Nanobody design against a Methanosphaera STAS domain-containing protein

Target sequence: MVKELEVVNIIPRILSIGEIAKELFKEINKISDNEIILNFKGVEYMCVSFAQEYGHQKKLSKKKITETNISKENENLLNLSKNLYIY

Starting nanobody, numbered sequentially along the chain: QVQLQESGGGLVQAGGSLRLSCAASGSVDRIYETGWYRQAPGKLRELVAAISPDGITAYADSVKGRFTISRDNAKNTVYLQMNSLKAEDTAVYYCNAAVRRGGELPEYWGQGTQVTVSS

Computed backbone of the complex, before any changes:
């Protein structure tokens, strides 16, 4: 089953630090659905520190996670951040 | 391979101003994002201001209208102009830079500079 979550209903609209990404995934882990759609509508800014921890948490998750309504700049940042996971 | 050097911290009276500088050296070919974070004792490190490669800025709500981030790409330097300082601005301020290297975006942090606002 698929569940859609609006990110700004869970965490702040300025995605500033890795702890915020950890909080997001704590909420995701409470959901029984195996596929999650994260809707980034309303996100104002994504910092590199958030993006790197987001990538780390996404890699650790057993759920299928898809992002929607993400700006091209933030999508590029998430793609760059996938390669920096290890630490 | 990238070193960040903060300067401009110190002791200042409430209502005063400081300008922090962060100079990047070493293999600084392609700075992507840079910004300022701060940490007071017993608190989590928080974003103060960030500036993207295209010059888009974000500020913590607690500093909007008082602080201004800018960058000088020719000097690989980022600045934080802090006006109307308050006691709650007292913290160690860290600059941060993300540098693009191929398919990677490693982050670097400065050692921090103390800002103390007295009444």
């Amino acid at each position: 089953m698929v569940k859609e979550l609006e990110v700004v209903n869970i965490i702040p609209r300025i995605l500033s630090i890795g702890e915020i990404a950890k909080e997001l995934f704590k909420e995701i882990n409470k959901i029984s659905d195996n596929e999650i759609i994260l809707n980034f509508k309303g996100v104002e800014y994504m910092c590199v520190s958030f993006a790197q921890e987001y990538g780390h948490q996404k890699k650790l998750s057993k759920k299928k996670i898809t992002e929607t309504n993400i700006s091209k700049e933030n999508e590029n940042l998430l793609n760059l951040s996938k390669n920096l996971y290890i630490y | 391979q990238v070193q960040l050097q903060e300067s401009g911290g110190g002791l200042v009276q409430a209502g005063g101003s400081l300008r922090l500088s962060c100079a990047a050296s070493g293999s600084v070919d392609r700075i992507y994002e840079t910004g300022w974070y701060r940490q007071a004792p017993g608190k989590l490190r928080e974003l103060v201001a960030a500036i993207s490669p295209d010059g888009i800025t974000a500020y913590a709500d607690s500093v909007k209208g008082r602080f201004t981030i800018s960058r000088d790409n020719a000097k690989n330097t980022v600045y934080l102009q802090m006006n109307s300082l308050k006691a709650e601005d007292t913290a160690v301020y860290y600059c941060n830079a993300a540098v693009r290297r191929g398919g990677e975006l490693p982050e670097y942090w400065g050692q921090g500079t103390q800002v103390t606002v007295s009444s």

All structures and binding outcomes here are computed predictions rather than measurements.

Step 1. Glu107Tyr replaces a CDR3 glutamate that lies against target Val48 and hydrogen-bonds to target Ser49. Introducing it lowers the binder's predicted affinity. The variant cannot be placed reliably on the target, perhaps because the bulky ring fits this spot poorly. The starting design remains the baseline.

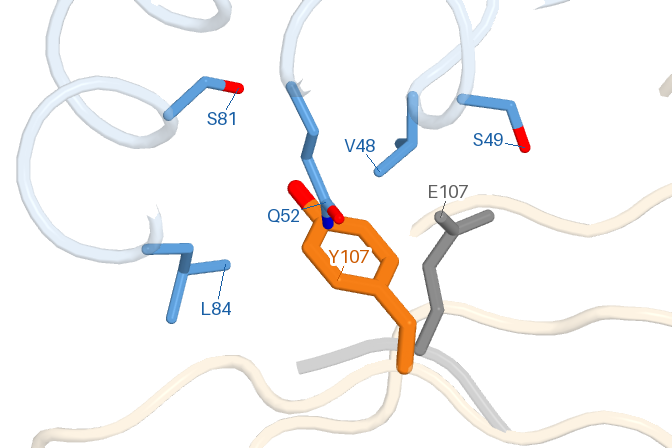
Glu107Tyr laid onto the earlier pose near target Val48, Ser49 and Gln52, with the old side chain gray, the new one orange and target residues blue. Each close-up shows one of several predicted models, with close polar atoms joined by dashes; the description keeps to bonds found in a majority of the models.

Step 2. Ser52Asn changes a CDR2 serine whose backbone hydrogen-bonds to target Tyr45. Under this variant, predicted binding is essentially unaffected. Asn52 bonds to target Glu73 instead, apparently an even trade, and the baseline stands.

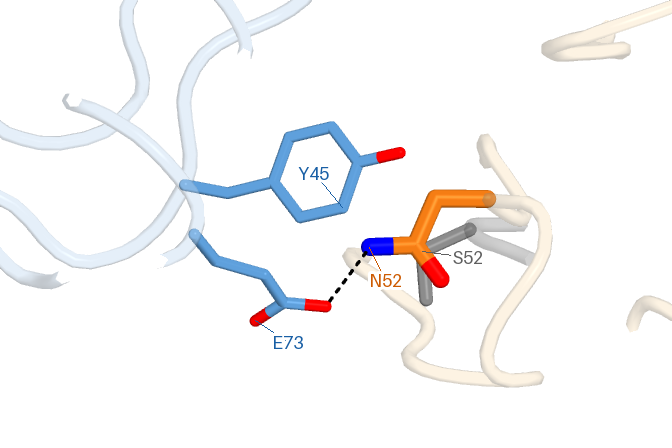
Ser52Asn with target Tyr45 and Glu73.

Step 3. In Ala50Ile/Ser52Asn/Asp54Tyr/Glu104Arg, the old Ala50 and Ser52 contact target Tyr45, Asp54 sits near target Glu73, and Glu104 in CDR3 grazes target Leu84. The predicted affinity exceeds that of the baseline, and all four mutations are kept. Ile50 and Asn52 rest against Tyr45, Tyr54 meets Glu73, and Arg104 stays peripheral. Relief of the repulsion between Asp54 and Glu73 is a plausible cause, though it is not isolated.

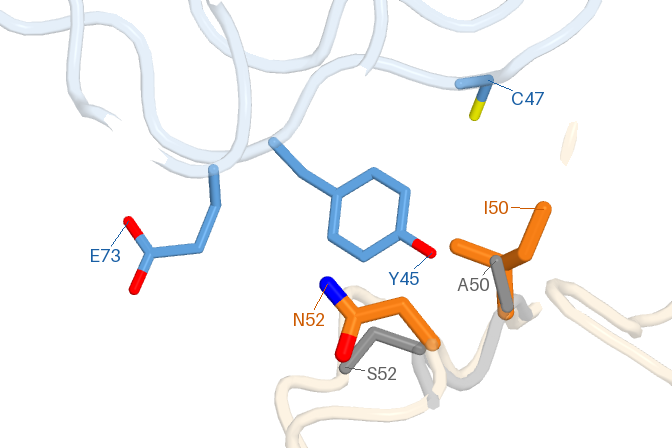
Ala50Ile and Ser52Asn with target Tyr45, Cys47 and Glu73.

Step 4. Arg100Tyr replaces a CDR3 arginine lying against target Leu80. Introducing it raises predicted affinity, and it joins the baseline. Tyr100 makes no consistent contact with the target, so the contacts do not explain the gain.

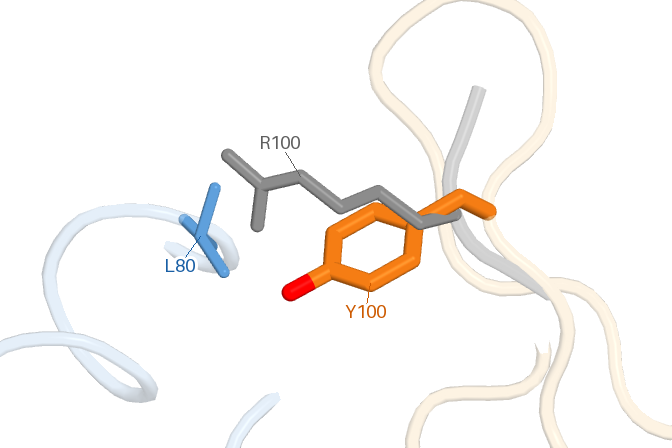
Arg100Tyr with target Leu80.

Step 5. Ile51Leu/Ala58Gly/Ala98Asn/Arg104Pro spans CDR2 and CDR3. Ile51 brushes target Tyr45, Ala58 touches target Ile14 and Tyr45, Ala98 meets target Val48, and Arg104 now rests on target Leu84. Under this variant, interaction is predicted to be strongly disfavoured, and the set is dropped. No dependable binding pose emerges. A polar amide beside Val48 or a proline constraining CDR3 could be responsible.

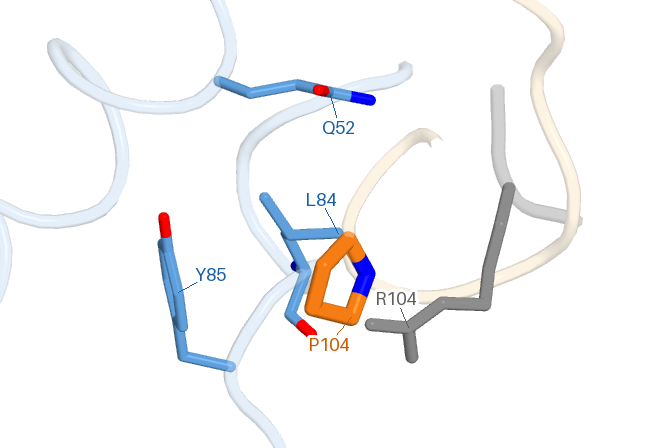
Arg104Pro laid onto the earlier pose near target Gln52, Leu84 and Tyr85.

Step 6. Ile56Thr alters a CDR2 residue touching target Tyr45 and Glu73. The modelled affinity surpasses the baseline's, so the mutation is carried forward. Thr56 keeps the Tyr45 contact and hydrogen-bonds to Glu73. In this background, a hydroxyl probably suits the carboxylate better than a hydrocarbon does.

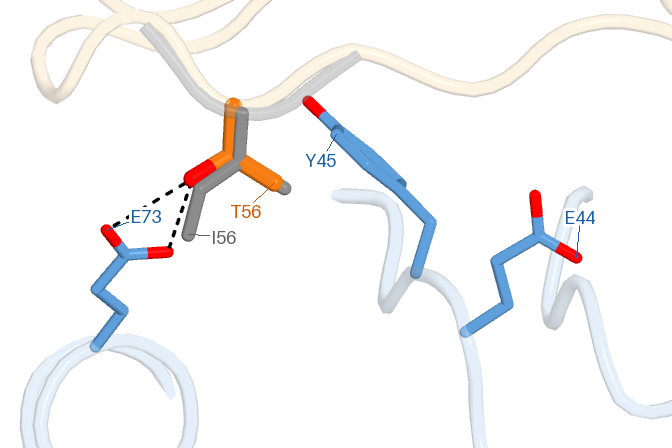
Ile56Thr with target Glu44, Tyr45 and Glu73.

Step 7. Ile50Ala/Glu107His changes residues touching target Tyr45 and Ser49, respectively. Introducing the pair lowers predicted affinity, and the baseline is unchanged. Ala50 still reaches Tyr45, and His107 lies against target Val48 and Ser49. These contacts offer no clear reason for the loss.

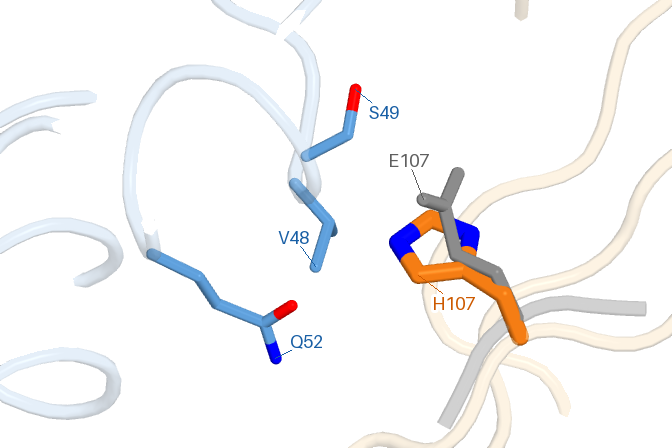
Glu107His with target Val48, Ser49 and Gln52.

Step 8. Glu33Thr/Ile51Lys/Ala58Leu/Leu105Lys involves all three CDRs. Glu33 hydrogen-bonds to target Tyr45 and the backbone of target Val48, Ile51 and Ala58 border Tyr45, and Leu105 touches Val48 while its backbone bonds to target Gln52. Interaction is predicted to be heavily disfavoured, and the variant is discarded. Its position on the target is uncertain. Shortening Glu33 and putting a charge beside Val48 are both plausible causes.

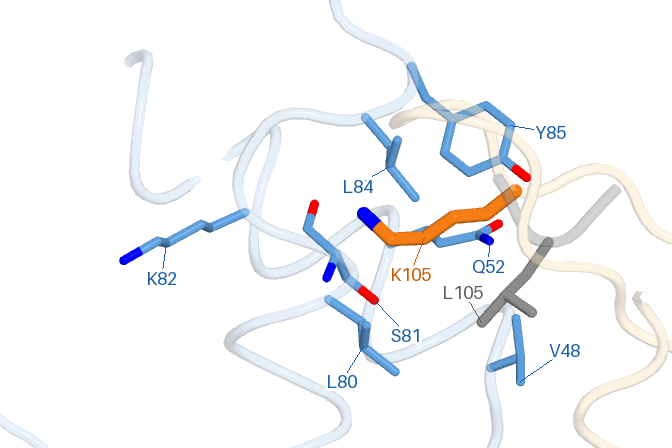
Leu105Lys laid onto the earlier pose near target Val48, Gln52 and Leu80.

Step 9. Ile50Ala/Ala58Gly/Pro106Tyr/Glu107His combines the pair from step 7 with changes to Ala58, which touches target Ile14 and Tyr45, and Pro106, which has no lasting target contact. The predicted affinity exceeds that of the baseline, and all four are adopted. His107 hydrogen-bonds to target Gln52, Gly58 only skims Tyr45, and Tyr106 stays off the target. Binder Tyr32 and Tyr100 gain contact with target Leu80, and binder Leu47 with target Cys47. Target Arg13 loses both its salt bridge to binder Asp61 and its like-charged neighbour, binder Lys64. Since the pair alone fared worse, Gly58, Tyr106 or both probably help the binder settle differently.

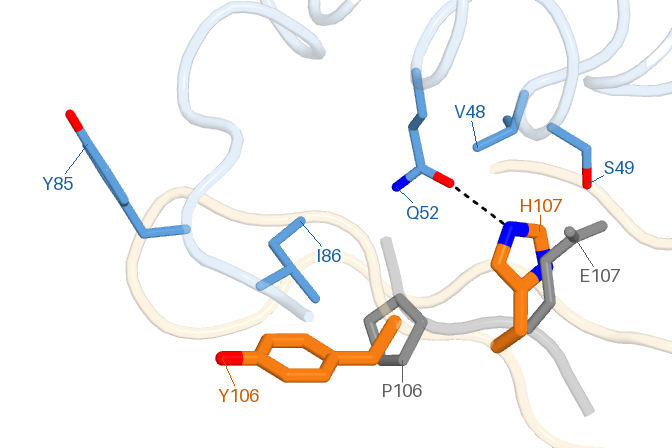
Glu107His and Pro106Tyr with target Val48, Ser49, Gln52 and Tyr85.

Step 10. Glu33Asp/Asn52His/Tyr54Asn/Gly58Phe alters three residues around target Tyr45, along with Tyr54, which touches target Glu73 and hydrogen-bonds to target Asn76. Introducing these mutations sharply lowers predicted affinity, and none is kept. The pose shifts. Although His52 and Phe58 make new contacts, the shorter Asp33 loses the glutamate's hydrogen bonds and sits near the like-charged Glu73. Binder Lys64 also loses its salt bridge to target Glu44. The new contacts apparently cannot make up for these losses.

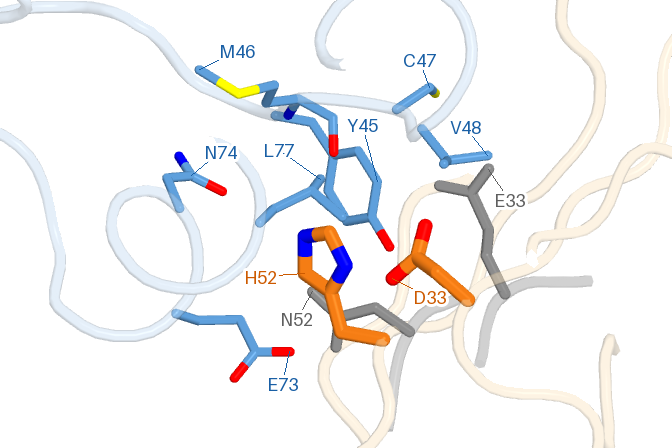
Glu33Asp and Asn52His with target Tyr45, Met46, Val48 and Glu73.

Step 11. In Ile51His/Tyr54Asn/Gly103Phe/Arg104Glu, the old Ile51 and Gly103 are marginal to the interface, Tyr54 engages target Glu73 and Asn76, and Arg104 lies against target Tyr85. Under this variant, predicted binding is strongly disfavoured, so the baseline holds. Asn54 bonds to Glu73, but Glu104 leaves the target and binder Tyr32 loses target Leu80. His51 and Phe103 add little contact, so the lost packing may account for the drop.

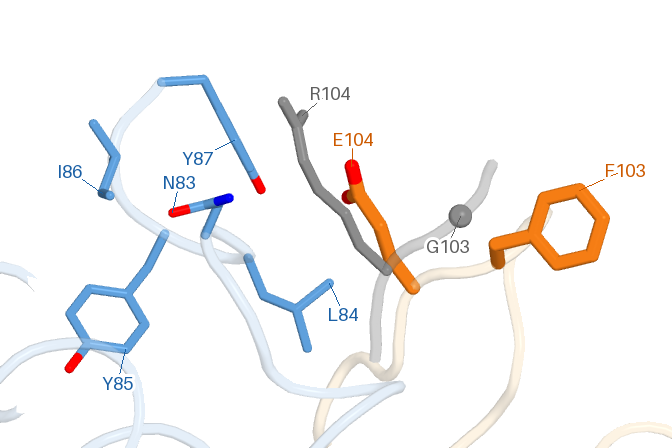
Arg104Glu and Gly103Phe with target Asn83, Leu84 and Tyr85.

Step 12. Thr56Val/Ala98Gly/Gly103Ala/Tyr106Thr changes the threonine bonded to target Glu73, the alanine touching target Val48, and two CDR3 residues with little or no contact. The computed affinity falls far below the baseline's, and the set is rejected. Val56 cannot hydrogen-bond through its side chain, and Gly98 no longer reaches Val48. The pose moves, and binder Tyr32 loses target Val48, Leu77 and Leu80. Uncovering this hydrophobic patch is a likely cost.

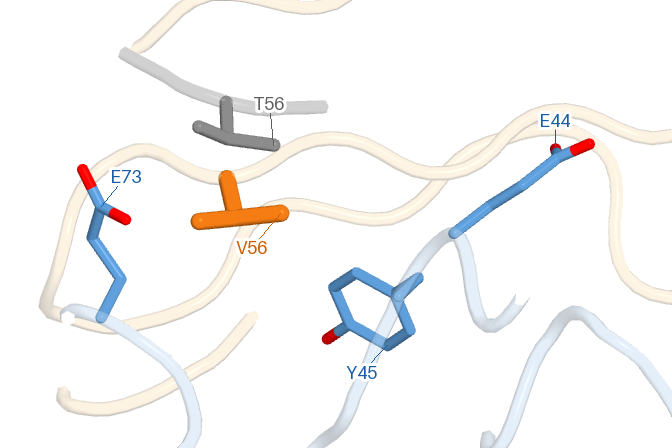
Thr56Val with target Glu44, Tyr45 and Glu73.

Step 13. Gly58Ile adds a branched side chain where the binder only skims target Tyr45. Introducing it greatly lowers predicted affinity, so glycine stays. Ile58 contacts target Ile14, Glu44 and Tyr45, but binder Tyr54 loses its bond to target Asn76 and binder Tyr100 loses target Leu80. Bulk against these target loops seems to pull the binder out of register elsewhere.

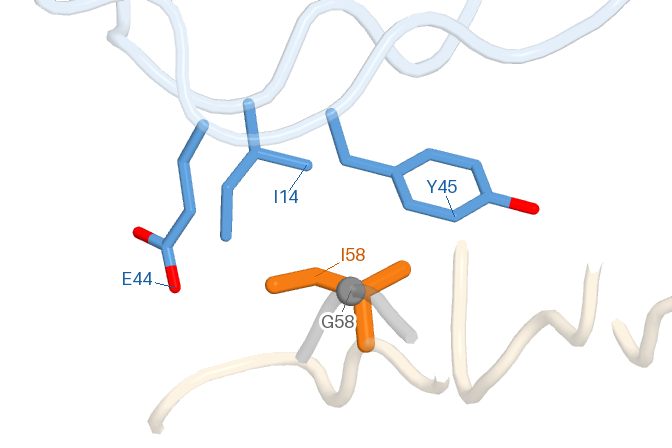
Gly58Ile with target Ile14, Glu44 and Tyr45.

Step 14. Pro53Ile/Leu105Phe replaces a CDR2 proline with no regular target contact and the leucine touching target Val48 and Gln52. Under this variant, interaction is predicted to be favoured, and both mutations enter the baseline. Phe105 keeps the backbone bond to Gln52 and spreads across target Val48, Gln52, Leu77 and Leu80. Fuller coverage of this helical surface is the likely reason, although Ile53, still off the target, could act through loop shape.

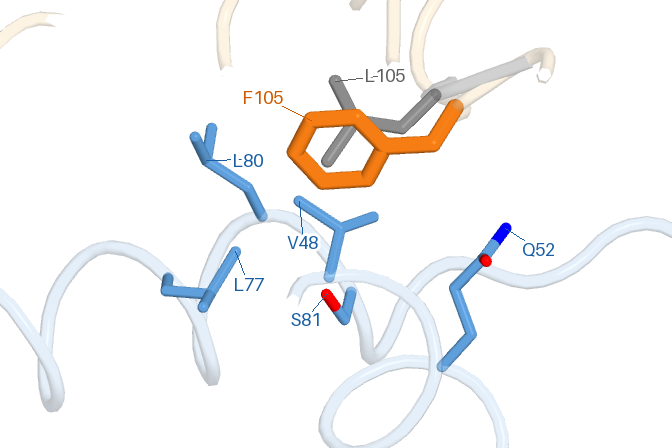
Leu105Phe with target Val48, Gln52, Leu77 and Leu80.

Step 15. Thr56Ile reverses step 6, removing the hydroxyl bonded to target Glu73. The predicted affinity about equals that of the baseline, which keeps threonine. Ile56 touches target Tyr45 and Glu73, while binder Asn52 also loses its bond to Glu73. The value of these hydrogen bonds seems to depend on the rest of the design.

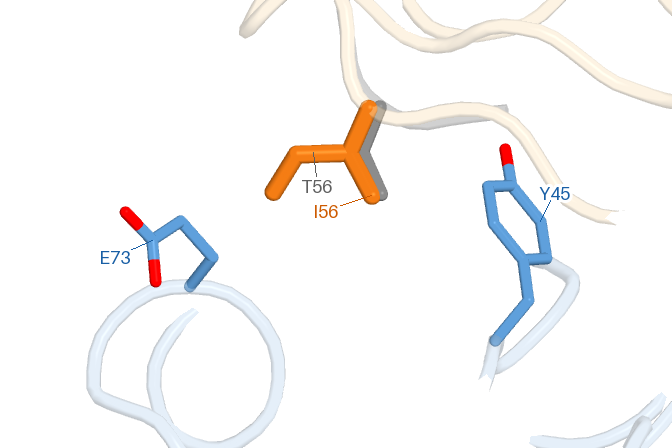
Thr56Ile with target Tyr45 and Glu73.

Step 16. Tyr54Asp/Gly58Tyr changes the ring lying against target Glu73 and the glycine beside target Tyr45. Introducing the pair lowers predicted affinity considerably, and it is dropped. Asp54 brings negative charge back beside Glu73. Tyr58 meets target Ile14 and Tyr45, while binder Leu47, Asn52 and Lys64 lose contacts. Repulsion and crowding may both contribute.

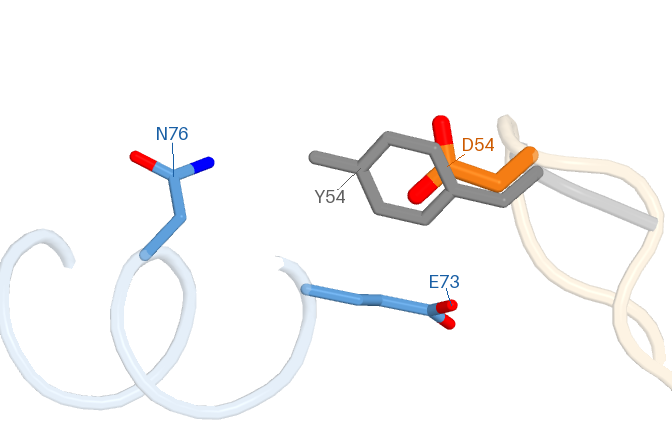
Tyr54Asp with target Glu73 and Asn76.

Step 17. Tyr100Trp enlarges the ring resting on target Leu80. Under this variant, modelled binding is about unchanged, and tyrosine is retained. Trp100 touches Leu80, but binder Tyr32 loses that contact and binder Phe105 no longer lies against target Gln52. The larger ring appears merely to redistribute the packing.

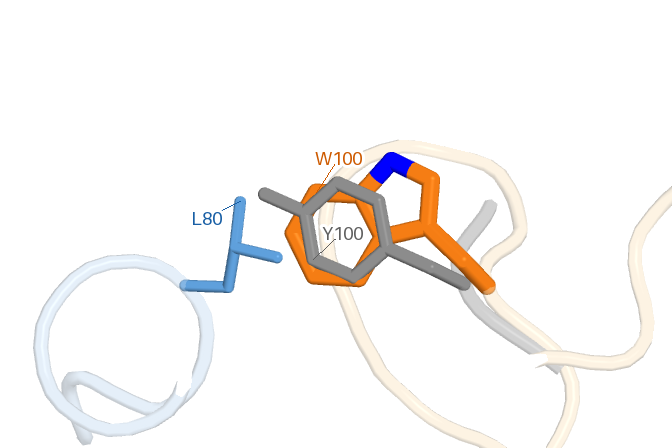
Tyr100Trp with target Leu80.

Step 18. Tyr100Arg/Phe105Ile replaces two rings that touch target Leu80. The predicted affinity trails the baseline's by a wide margin, and neither is kept. Arg100 still meets Leu80, but Ile105 reaches neither it nor target Leu77, and binder Arg104 loses target Tyr85. Thinner hydrophobic coverage is a likely cause, though arginine was also the poorer residue in step 4.

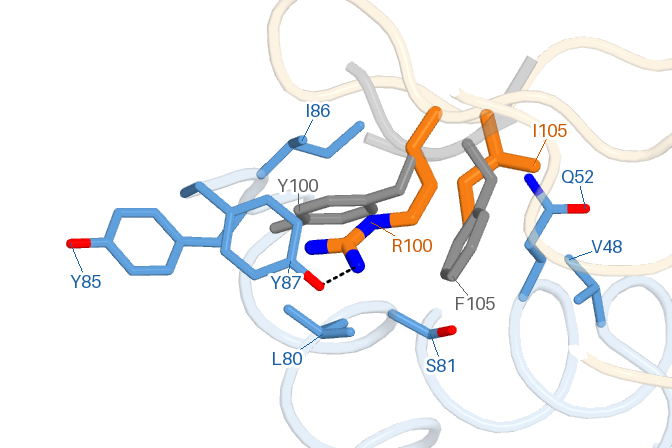
Phe105Ile and Tyr100Arg with target Val48, Gln52, Leu80 and Tyr85.

The best design is the baseline from step 14, which has a confidently modelled interface and is predicted to bind far better than the starting nanobody. It carries Ser52Asn/Pro53Ile/Asp54Tyr/Ile56Thr/Ala58Gly/Arg100Tyr/Glu104Arg/Leu105Phe/Pro106Tyr/Glu107His.

Final sequence: QVQLQESGGGLVQAGGSLRLSCAASGSVDRIYETGWYRQAPGKLRELVAAINIYGTTGYADSVKGRFTISRDNAKNTVYLQMNSLKAEDTAVYYCNAAVYRGGRFYHYWGQGTQVTVSS

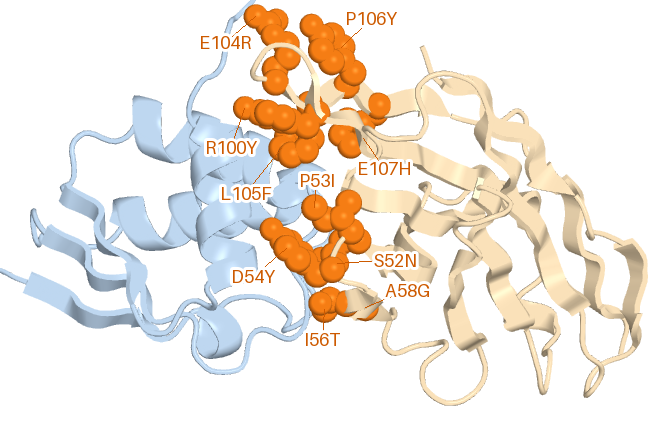
The final complex, with the target pale blue, the binder pale orange and side chains that differ from the start as orange spheres.

The predictions favour a binder that covers the hydrophobic patch of target Val48, Leu77 and Leu80 with aromatic rings: Tyr32, Phe105 and a tyrosine or tryptophan at position 100. Binder Ala98 and His107 also meet Val48, and His107 hydrogen-bonds to target Gln52. At target Tyr45, the favoured design keeps the long, hydrogen-bonding Glu33, with Ala50 and Asn52 alongside and a glycine at binder position 58. Beside target Glu73, neutral residues do best, here Asn52, Tyr54 and Thr56, although isoleucine can stand in at 56. At the edges, binder Lys64 pairs with target Glu44 and binder Arg104 rests on target Tyr85.

The predictions argue against bulk at binder position 58 and tyrosine at 107. Less directly, since these changes came in groups, they also disfavour acidic residues near target Glu73, a shorter side chain at binder position 33, and isoleucine or lysine at 105.